The target is a transcriptional regulator of the BadM/Rrf2 family from Proteinivoraceae.

Target sequence: MKISAKGDYACKAVLELAINYHEGKPVQISDIAERQNIPIKFLEQILIILKQGGVTKSKRGAEGGYYLAKPPEEITVADIILLTEGAFVHAPCIPQEDNCKNSVDCVFRPIWQEVEDSIYHILQKTNFKILSEKVMNKEQLMYYI

Starting minibinder sequence: PPPTALEVERMERAFYRELYNYLQANPANLADGDDDDEGGDDPVARQYRERMAMLKELLRRAQ

The predicted pose of the binder on its target:
Amino acid sequence: MKISAKGDYACKAVLELAINYHEGKPVQISDIAERQNIPIKFLEQILIILKQGGVTKSKRGAEGGYYLAKPPEEITVADIILLTEGAFVHAPCIPQEDNCKNSVDCVFRPIWQEVEDSIYHILQKTNFKILSEKVMNKEQLMYYI
Amino acid sequence: PPPTALEVERMERAFYRELYNYLQANPANLADGDDDDEGGDDPVARQYRERMAMLKELLRRAQ
Repeated sequence: MKISAKGDYACKAVLELAINYHEGKPVQISDIAERQNIPIKFLEQILIILKQGGVTKSKRGAEGGYYLAKPPEEITVADIILLTEGAFVHAPCIPQEDNCKNSVDCVFRPIWQEVEDSIYHILQKTNFKILSEKVMNKEQLMYYI
Repeated sequence: PPPTALEVERMERAFYRELYNYLQANPANLADGDDDDEGGDDPVARQYRERMAMLKELLRRAQ
């Protein structure tokens, strides 16, 4: 599996929105970019993808910006990577059912499928409520040290 | 018989892949819309999101 810059920045953008979820107001794109150190042009593309995937919504106007479309506990790292990358394993044989018994692809497909299932299982365990709490706890610790 | 959690998880990944491929092929639908999705919401992408929500519900029931 490869995590691209797009996937990495998408996770950071969602994390910023999760941190601010309970403040009840949208977060401006410039604030997301500054706080998470994301290039603004990349962030624009990412937020559109996340919106089409049902992760974010936007609001126009002076009180506008971006916010999560659903609670952060309902959004996993797996969701964000799948939206931005399409798959965890980009092997040609993964999209098809394993019904070809006499090809070389048939002997490898179960292996690649198991890798993809394992990656999904790892990333699905982590939602953005857990991640936002970890960031807040780390910031509190740094403040007291 | 009802699908297993693993079968639902694989179906969910297949829908994410279809949505990803659709959005790559239709970049004009990536235009930034309003917060209410007026004039900017892609009905095909909306169908994928609705099907994904049903799969996530099935997964929650299977767990």

Nothing here rests on measurement; every structure and outcome is predicted.

## Design 1: D32A/E38D/R51T

D32A/E38D/R51T is predicted to impair binding severely. In the starting binder, loop residue Asp32 forms a salt bridge with target Lys51 and a hydrogen bond with target Tyr66, while binder Glu38 and Arg51 have no consistent partners. Alanine can make neither bond, so D32A is the natural suspect, but the mutant cannot be placed reliably and no mutation is isolated.

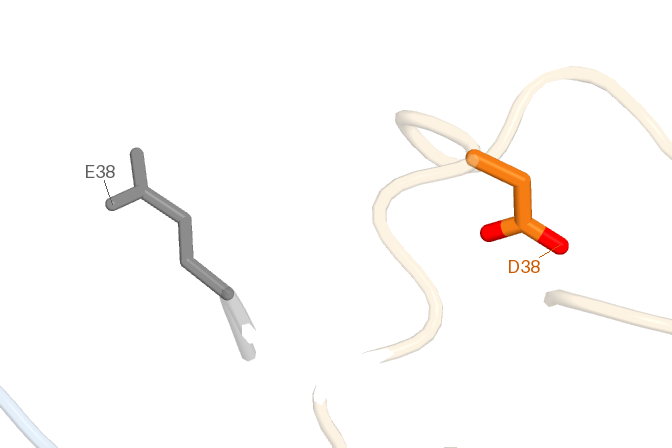
E38D, with the old side chain gray and the new one orange; target residues, blue in close-ups, are too distant to appear here. These views use one predicted model apiece and draw its polar contacts as dashes; the description keeps to bonds found in a majority of the models.

## Design 2: R13M/Y20H

R13M/Y20H leaves predicted binding about the same. Both sites lie in the binder's first helix. Met13 keeps arginine's packing against target Leu82, Phe88, Glu116 and Tyr120, but gives up the salt bridges to Glu116 and Asp117. Binder Tyr20 lay against target Thr84, Glu85 and Gly86; histidine stays against the last two and hydrogen-bonds to the backbone of Leu83 and Thr84. The start remains the running best.

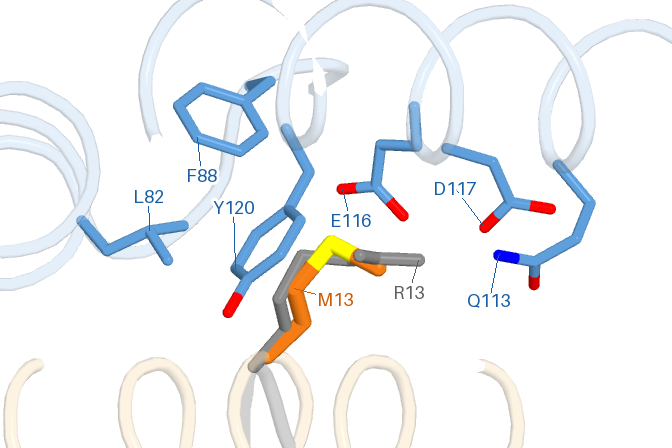
R13M among target Leu82, Phe88, Glu116, Asp117 and Tyr120.

## Design 3: R13N/R49S

R13N/R49S is computed to be strongly unfavorable. It shortens both binder Arg13 and, in the second helix, Arg49, which lay along target Gln52, Gly53 and Gly54 and hydrogen-bonded to the Gln52 backbone. Short polar side chains probably cannot reach as far, although no dependable bound structure emerges to show which loss matters.

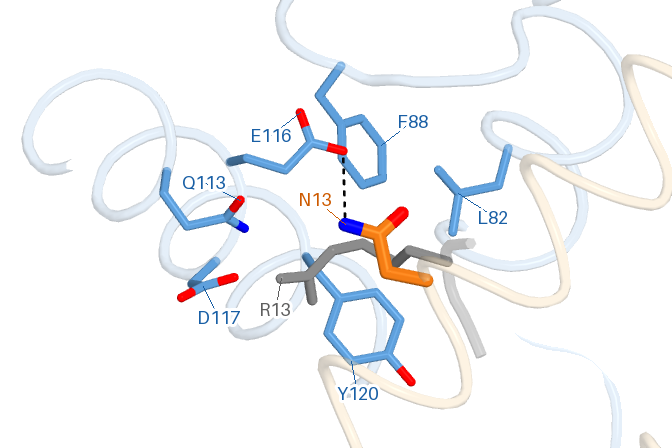
R13N beside target Leu82, Phe88, Glu116 and Tyr120.

## Design 4: R10N/Y20N

With R10N/Y20N, the modelled interface deteriorates. Arg10, in the binder's first helix, rested against target Gln113 and paired with Asp117; asparagine holds neither. Nearby, binder Leu6 loses target Asp117, and binder Arg13 loses target Phe88. Asn20 makes the backbone hydrogen bonds that histidine did, but its packing shrinks to target Gly86. Either mutation could contribute.

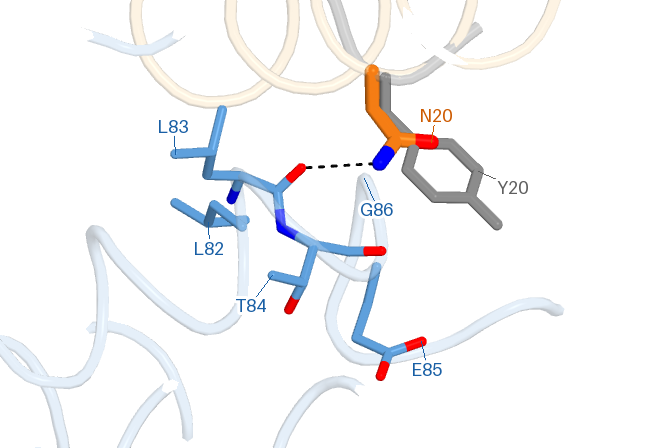
Y20N alongside target Leu83, Thr84, Glu85 and Gly86.

## Design 5: R10E/A31L

R10E/A31L is predicted to impair binding. Binder loop position 31 only grazes target Ile48, whether it is alanine or leucine. Glu10 loses arginine's contacts and brings a negative charge toward an acidic patch, while binder Leu6 and Arg13 suffer the same losses as in design 4. The repeated pattern suggests that Arg10 helps seat this end of the helix.

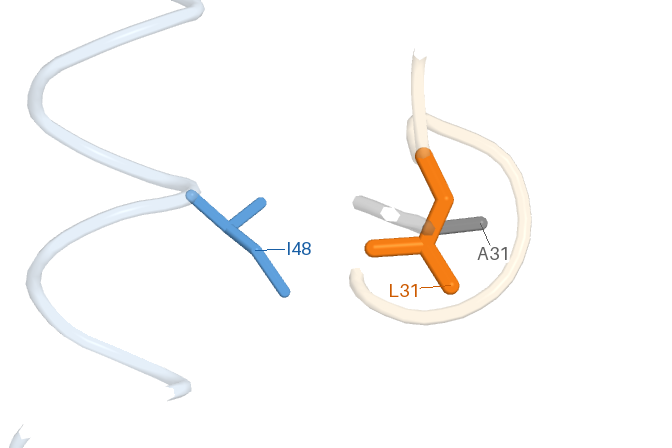
A31L next to target Ile48.

## Design 6: R13N/G33Q

For R13N/G33Q, the modelled interface deteriorates sharply, leaving no trustworthy placement of the binder. Its loop residue Gly33 made backbone hydrogen bonds to target Lys51 and Ser58, and glutamine may resist a shape that glycine adopts easily. R13N also appeared in design 3, which makes it suspect without proving it responsible.

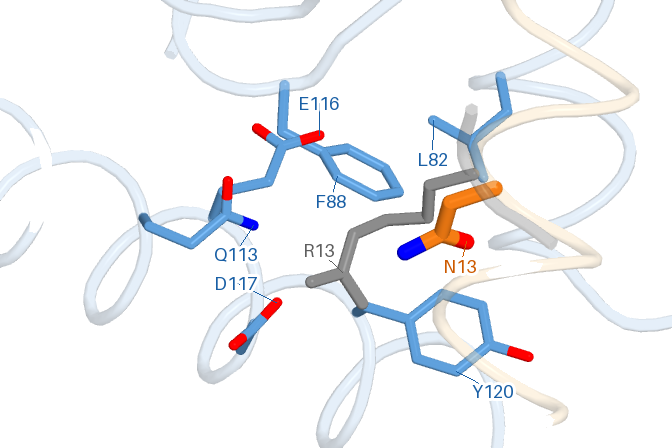
R13N with target Phe88, Gln113, Glu116 and Asp117.

## Design 7: R13M

R13M alone is computed to be roughly neutral and is not kept. Methionine again preserves the packing on target Leu82, Phe88, Glu116 and Tyr120 without the salt bridges. Elsewhere, binder Glu12 gains packing on target Tyr120, and binder Asp37 a hydrogen bond to target Tyr67. Much of arginine's value here seems to lie in its long hydrocarbon stem, which methionine imitates well.

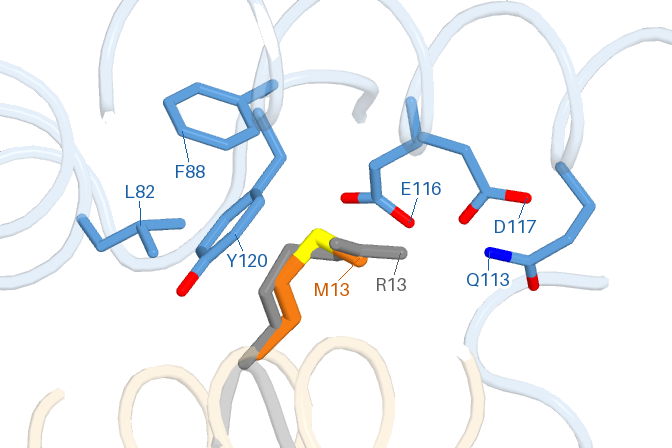
R13M facing target Leu82, Phe88, Glu116 and Tyr120.

## Design 8: Y20R

Y20R is predicted to impair binding. Arginine retains tyrosine's packing and adds hydrogen bonds to the backbone of target Thr84 and Glu85, while binder Leu23 gains target Ile49. These contacts do not explain the decline. One possibility is that confining a flexible, charged side chain costs more than the bonds return.

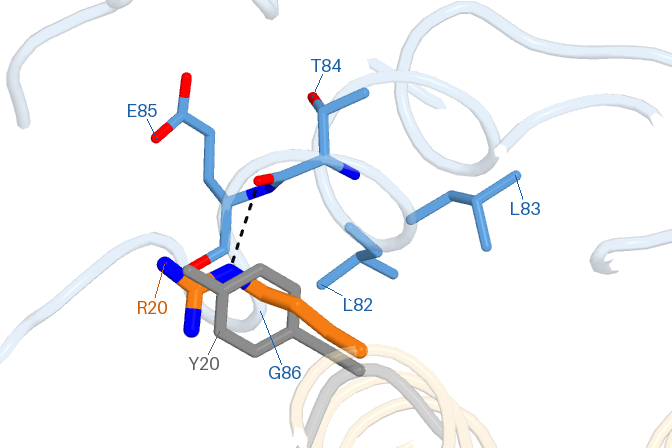
Y20R beside target Thr84, Glu85 and Gly86.

## Design 9: R10K/R13A

R10K/R13A is computed to be highly unfavorable, and the binder's position becomes uncertain. Lysine conserves the charge at binder position 10, whereas alanine removes nearly all of the side chain that reached target Leu82, Phe88 and Tyr120. Lost packing at position 13 is the likelier cause, though R10K may share the blame.

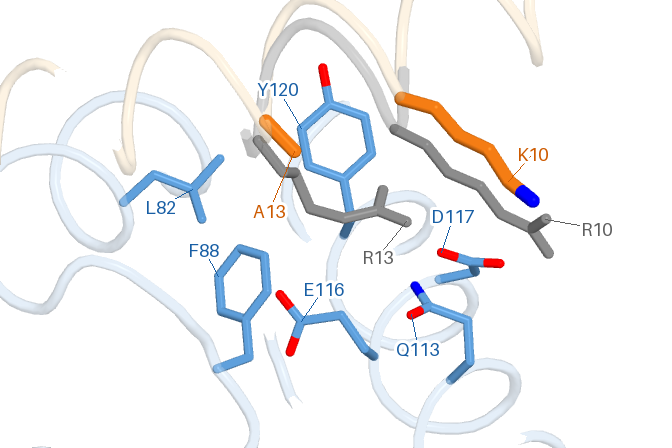
R10K/R13A near target Phe88, Gln113, Glu116, Asp117 and Tyr120.

## Design 10: E12I/Y20H

E12I/Y20H is predicted to improve binding and becomes the running best. Glu12, in the binder's first helix, hydrogen-bonded to target Tyr120 but sat near the similarly charged Asp79. Isoleucine removes both the bond and the charge, and only brushes Tyr120. Binder His20 repeats its backbone hydrogen bonds, and binder Leu19 settles against target Leu83. In the loop, binder Gly33 trades its bond to target Lys51 for one to Arg60. Since Y20H brought no evident gain in design 2, relief of repulsion is a plausible explanation, but E12I is not tested alone.

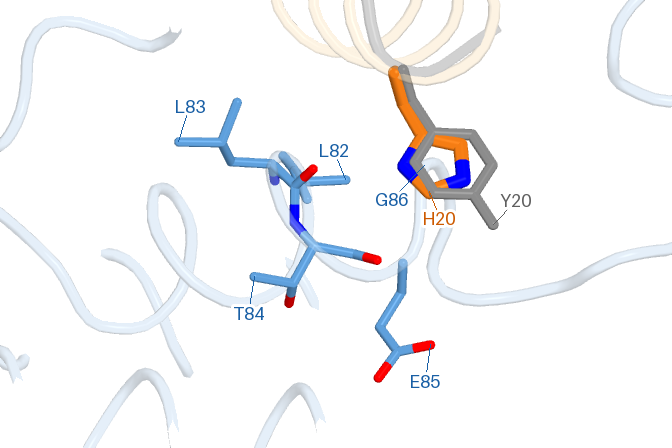
Y20H with target Leu83, Thr84, Glu85 and Gly86.

## Design 11: D36P/D42A

Adding D36P/D42A makes little difference to predicted binding, so the running best stands. In the binder's loop, Pro36 loses a faint contact with target Ser58. Ala42 nestles against target Lys51 and Gln52, where aspartate only skimmed Gln52. Binder Gly40 gains a backbone bond to target Ser58, but binder Arg49 loses its bond to the target's Gln52 backbone. The gains and losses may cancel.

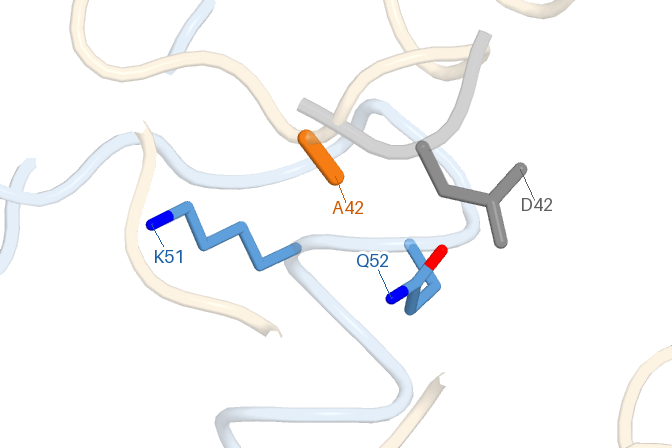
D42A beside target Lys51 and Gln52, with the old binder superimposed on the new pose.

## Design 12: F15N

With F15N, the modelled interface improves, and the mutation joins the running best. Neither residue at this first-helix position contacts the target consistently, and binder Gly33 loses its bond to target Arg60, so the contacts offer no explanation. A polar residue may simply suit a site that the target does not cover.

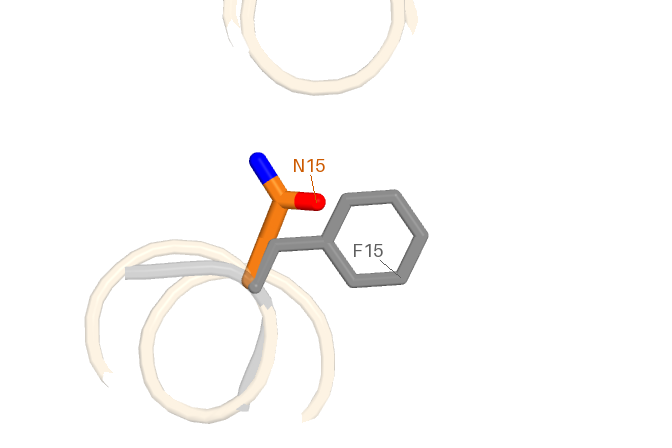
F15N, with no target residue near enough to be drawn.

## Design 13: L6I/D34N

L6I/D34N is computed to be about neutral and is not carried forward. In the binder's first helix, Ile6 touches target Asp117 more lightly than leucine did, while binder Glu9 gains packing on target His121. Loop position 34 is already only marginally in contact with target Arg60 in the running best, which may be why its charge seems dispensable.

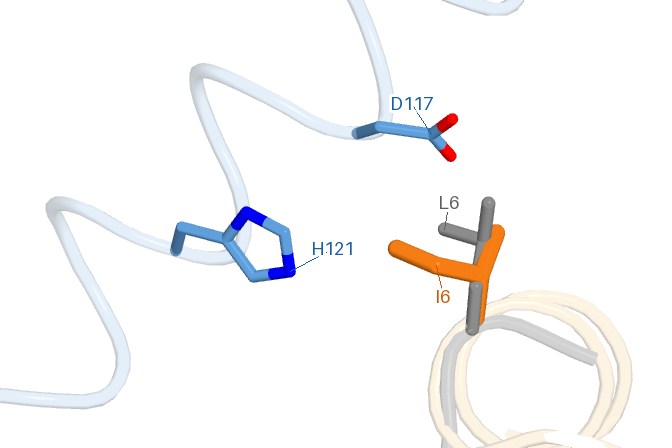
L6I near target Asp117 and His121.

## Design 14: D41N

D41N leaves the modelled interface about as good as before and is set aside. This binder loop residue goes from having no regular partner to grazing target Gln52. Binder His20 gains a bond to the backbone of target Thr84, while binder Arg17 loses target Pro95.

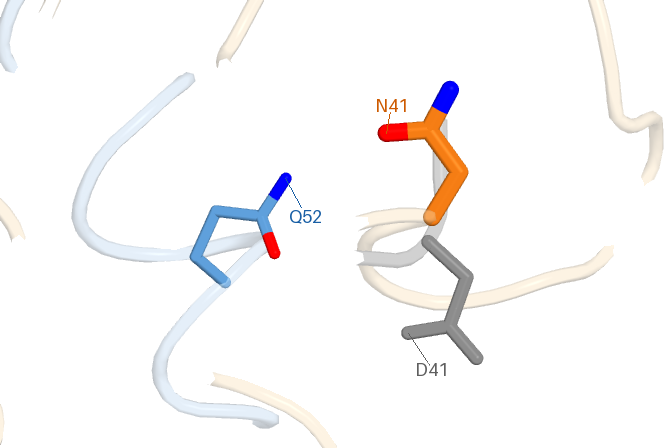
D41N next to target Gln52.

## Design 15: R13D

R13D is predicted to impair binding. Aspartate loses both salt bridges and the packing on target Leu82, Phe88, Asp117 and Tyr120. It touches only Glu116, whose negative charge it shares. Given that methionine was tolerated, short reach and repulsion are likelier causes than the missing salt bridges alone.

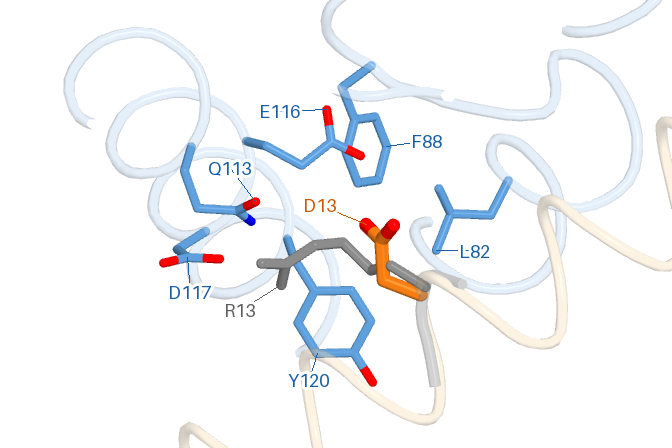
R13D among target Leu82, Phe88, Glu116, Asp117 and Tyr120.

## Design 16: R13H/G40D/L59G

With R13H/G40D/L59G, the modelled interface deteriorates greatly. Binder His13 keeps target Leu82 and Tyr120 but loses Phe88 and both acidic partners. Asp40, in the binder's loop, makes glancing new contact with target Lys51 and Gln52. Binder Gly59 gives up leucine's light touch on target Tyr120 and Gln124, and may also destabilize the second helix. The three effects cannot be separated.

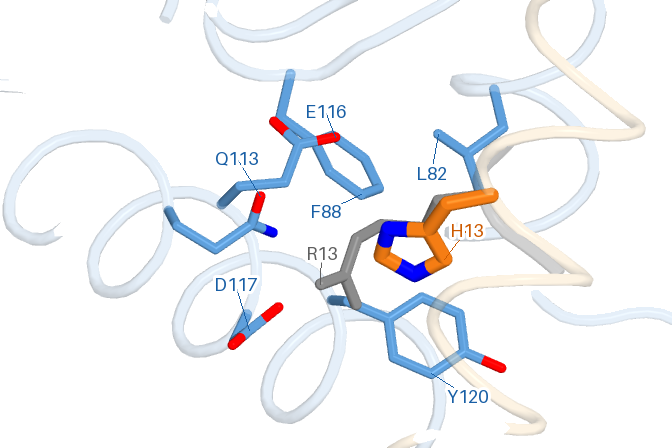
R13H beside target Leu82, Phe88, Glu116 and Tyr120.

## Design 17: N29A/D37M/D41N

N29A/D37M/D41N is computed to be favorable and becomes the running best. All three sites lie in the binder's loop. Ala29 makes a backbone hydrogen bond to target Gln52 that asparagine lacked, Met37 drops aspartate's faint contacts with target Lys51 and Ser58, and Asn41 again grazes Gln52. Binder Leu30 gains target Ile49, binder Gly33 regains target Arg60, and binder Glu9 meets target His121. The loop may be better seated as a whole; D41N was neutral alone, and no single mutation can take the credit.

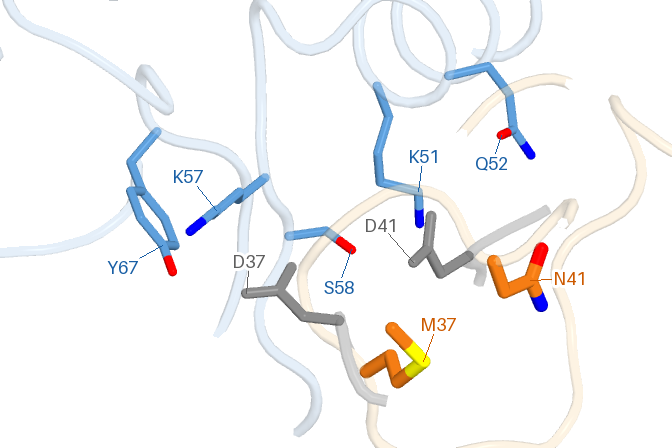
D37M/D41N with target Lys51, Gln52, Lys57, Ser58 and Tyr67.

## What the target wants from a binder

The best design overall is design 17, which carries E12I/F15N/Y20H/N29A/D37M/D41N and is predicted to bind far better than the start.

Final sequence: PPPTALEVERMIRANYRELHNYLQANPAALADGDDDMEGGNDPVARQYRERMAMLKELLRRAQ

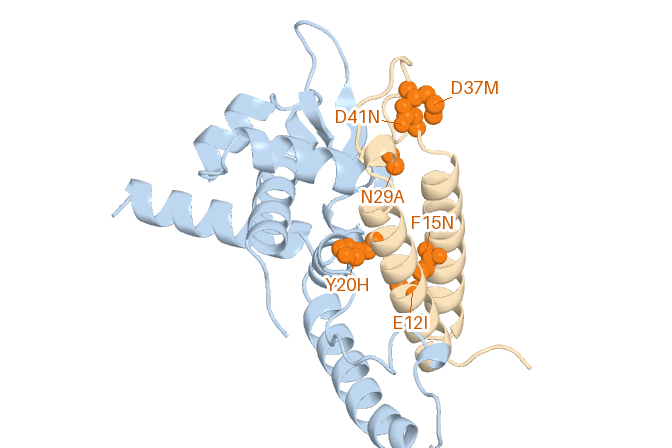
The final complex, with the target pale blue, the binder pale orange and side chains that differ from the start as orange spheres.

On the binder's first helix, the predictions favor arginine at position 10, paired with target Asp117, and a long side chain at 13, arginine or methionine, reaching target Leu82, Phe88 and Tyr120. At 20 they favor tyrosine or histidine, with the best designs combining His20, an uncharged Ile12 and a polar Asn15.

Other binder residues carry the modelled interface without having been tested singly. Tyr16 lies against target Asp79, Leu82 and Leu83. In the loop, Leu30 covers target Ile48 and Ile49, Asp32 pairs with target Lys51, and the backbone around Gly33 bonds to target Arg60. On the second helix, Arg49 holds target Gln52 and Lys56 pairs with target Asp79.

The predictions argue against short or acidic side chains at binder positions 10 and 13, and against arginine at 20. They also suggest caution in replacing binder Asp32, Gly33 or Arg49, or putting glycine in the second helix, although that evidence comes only from combined mutations.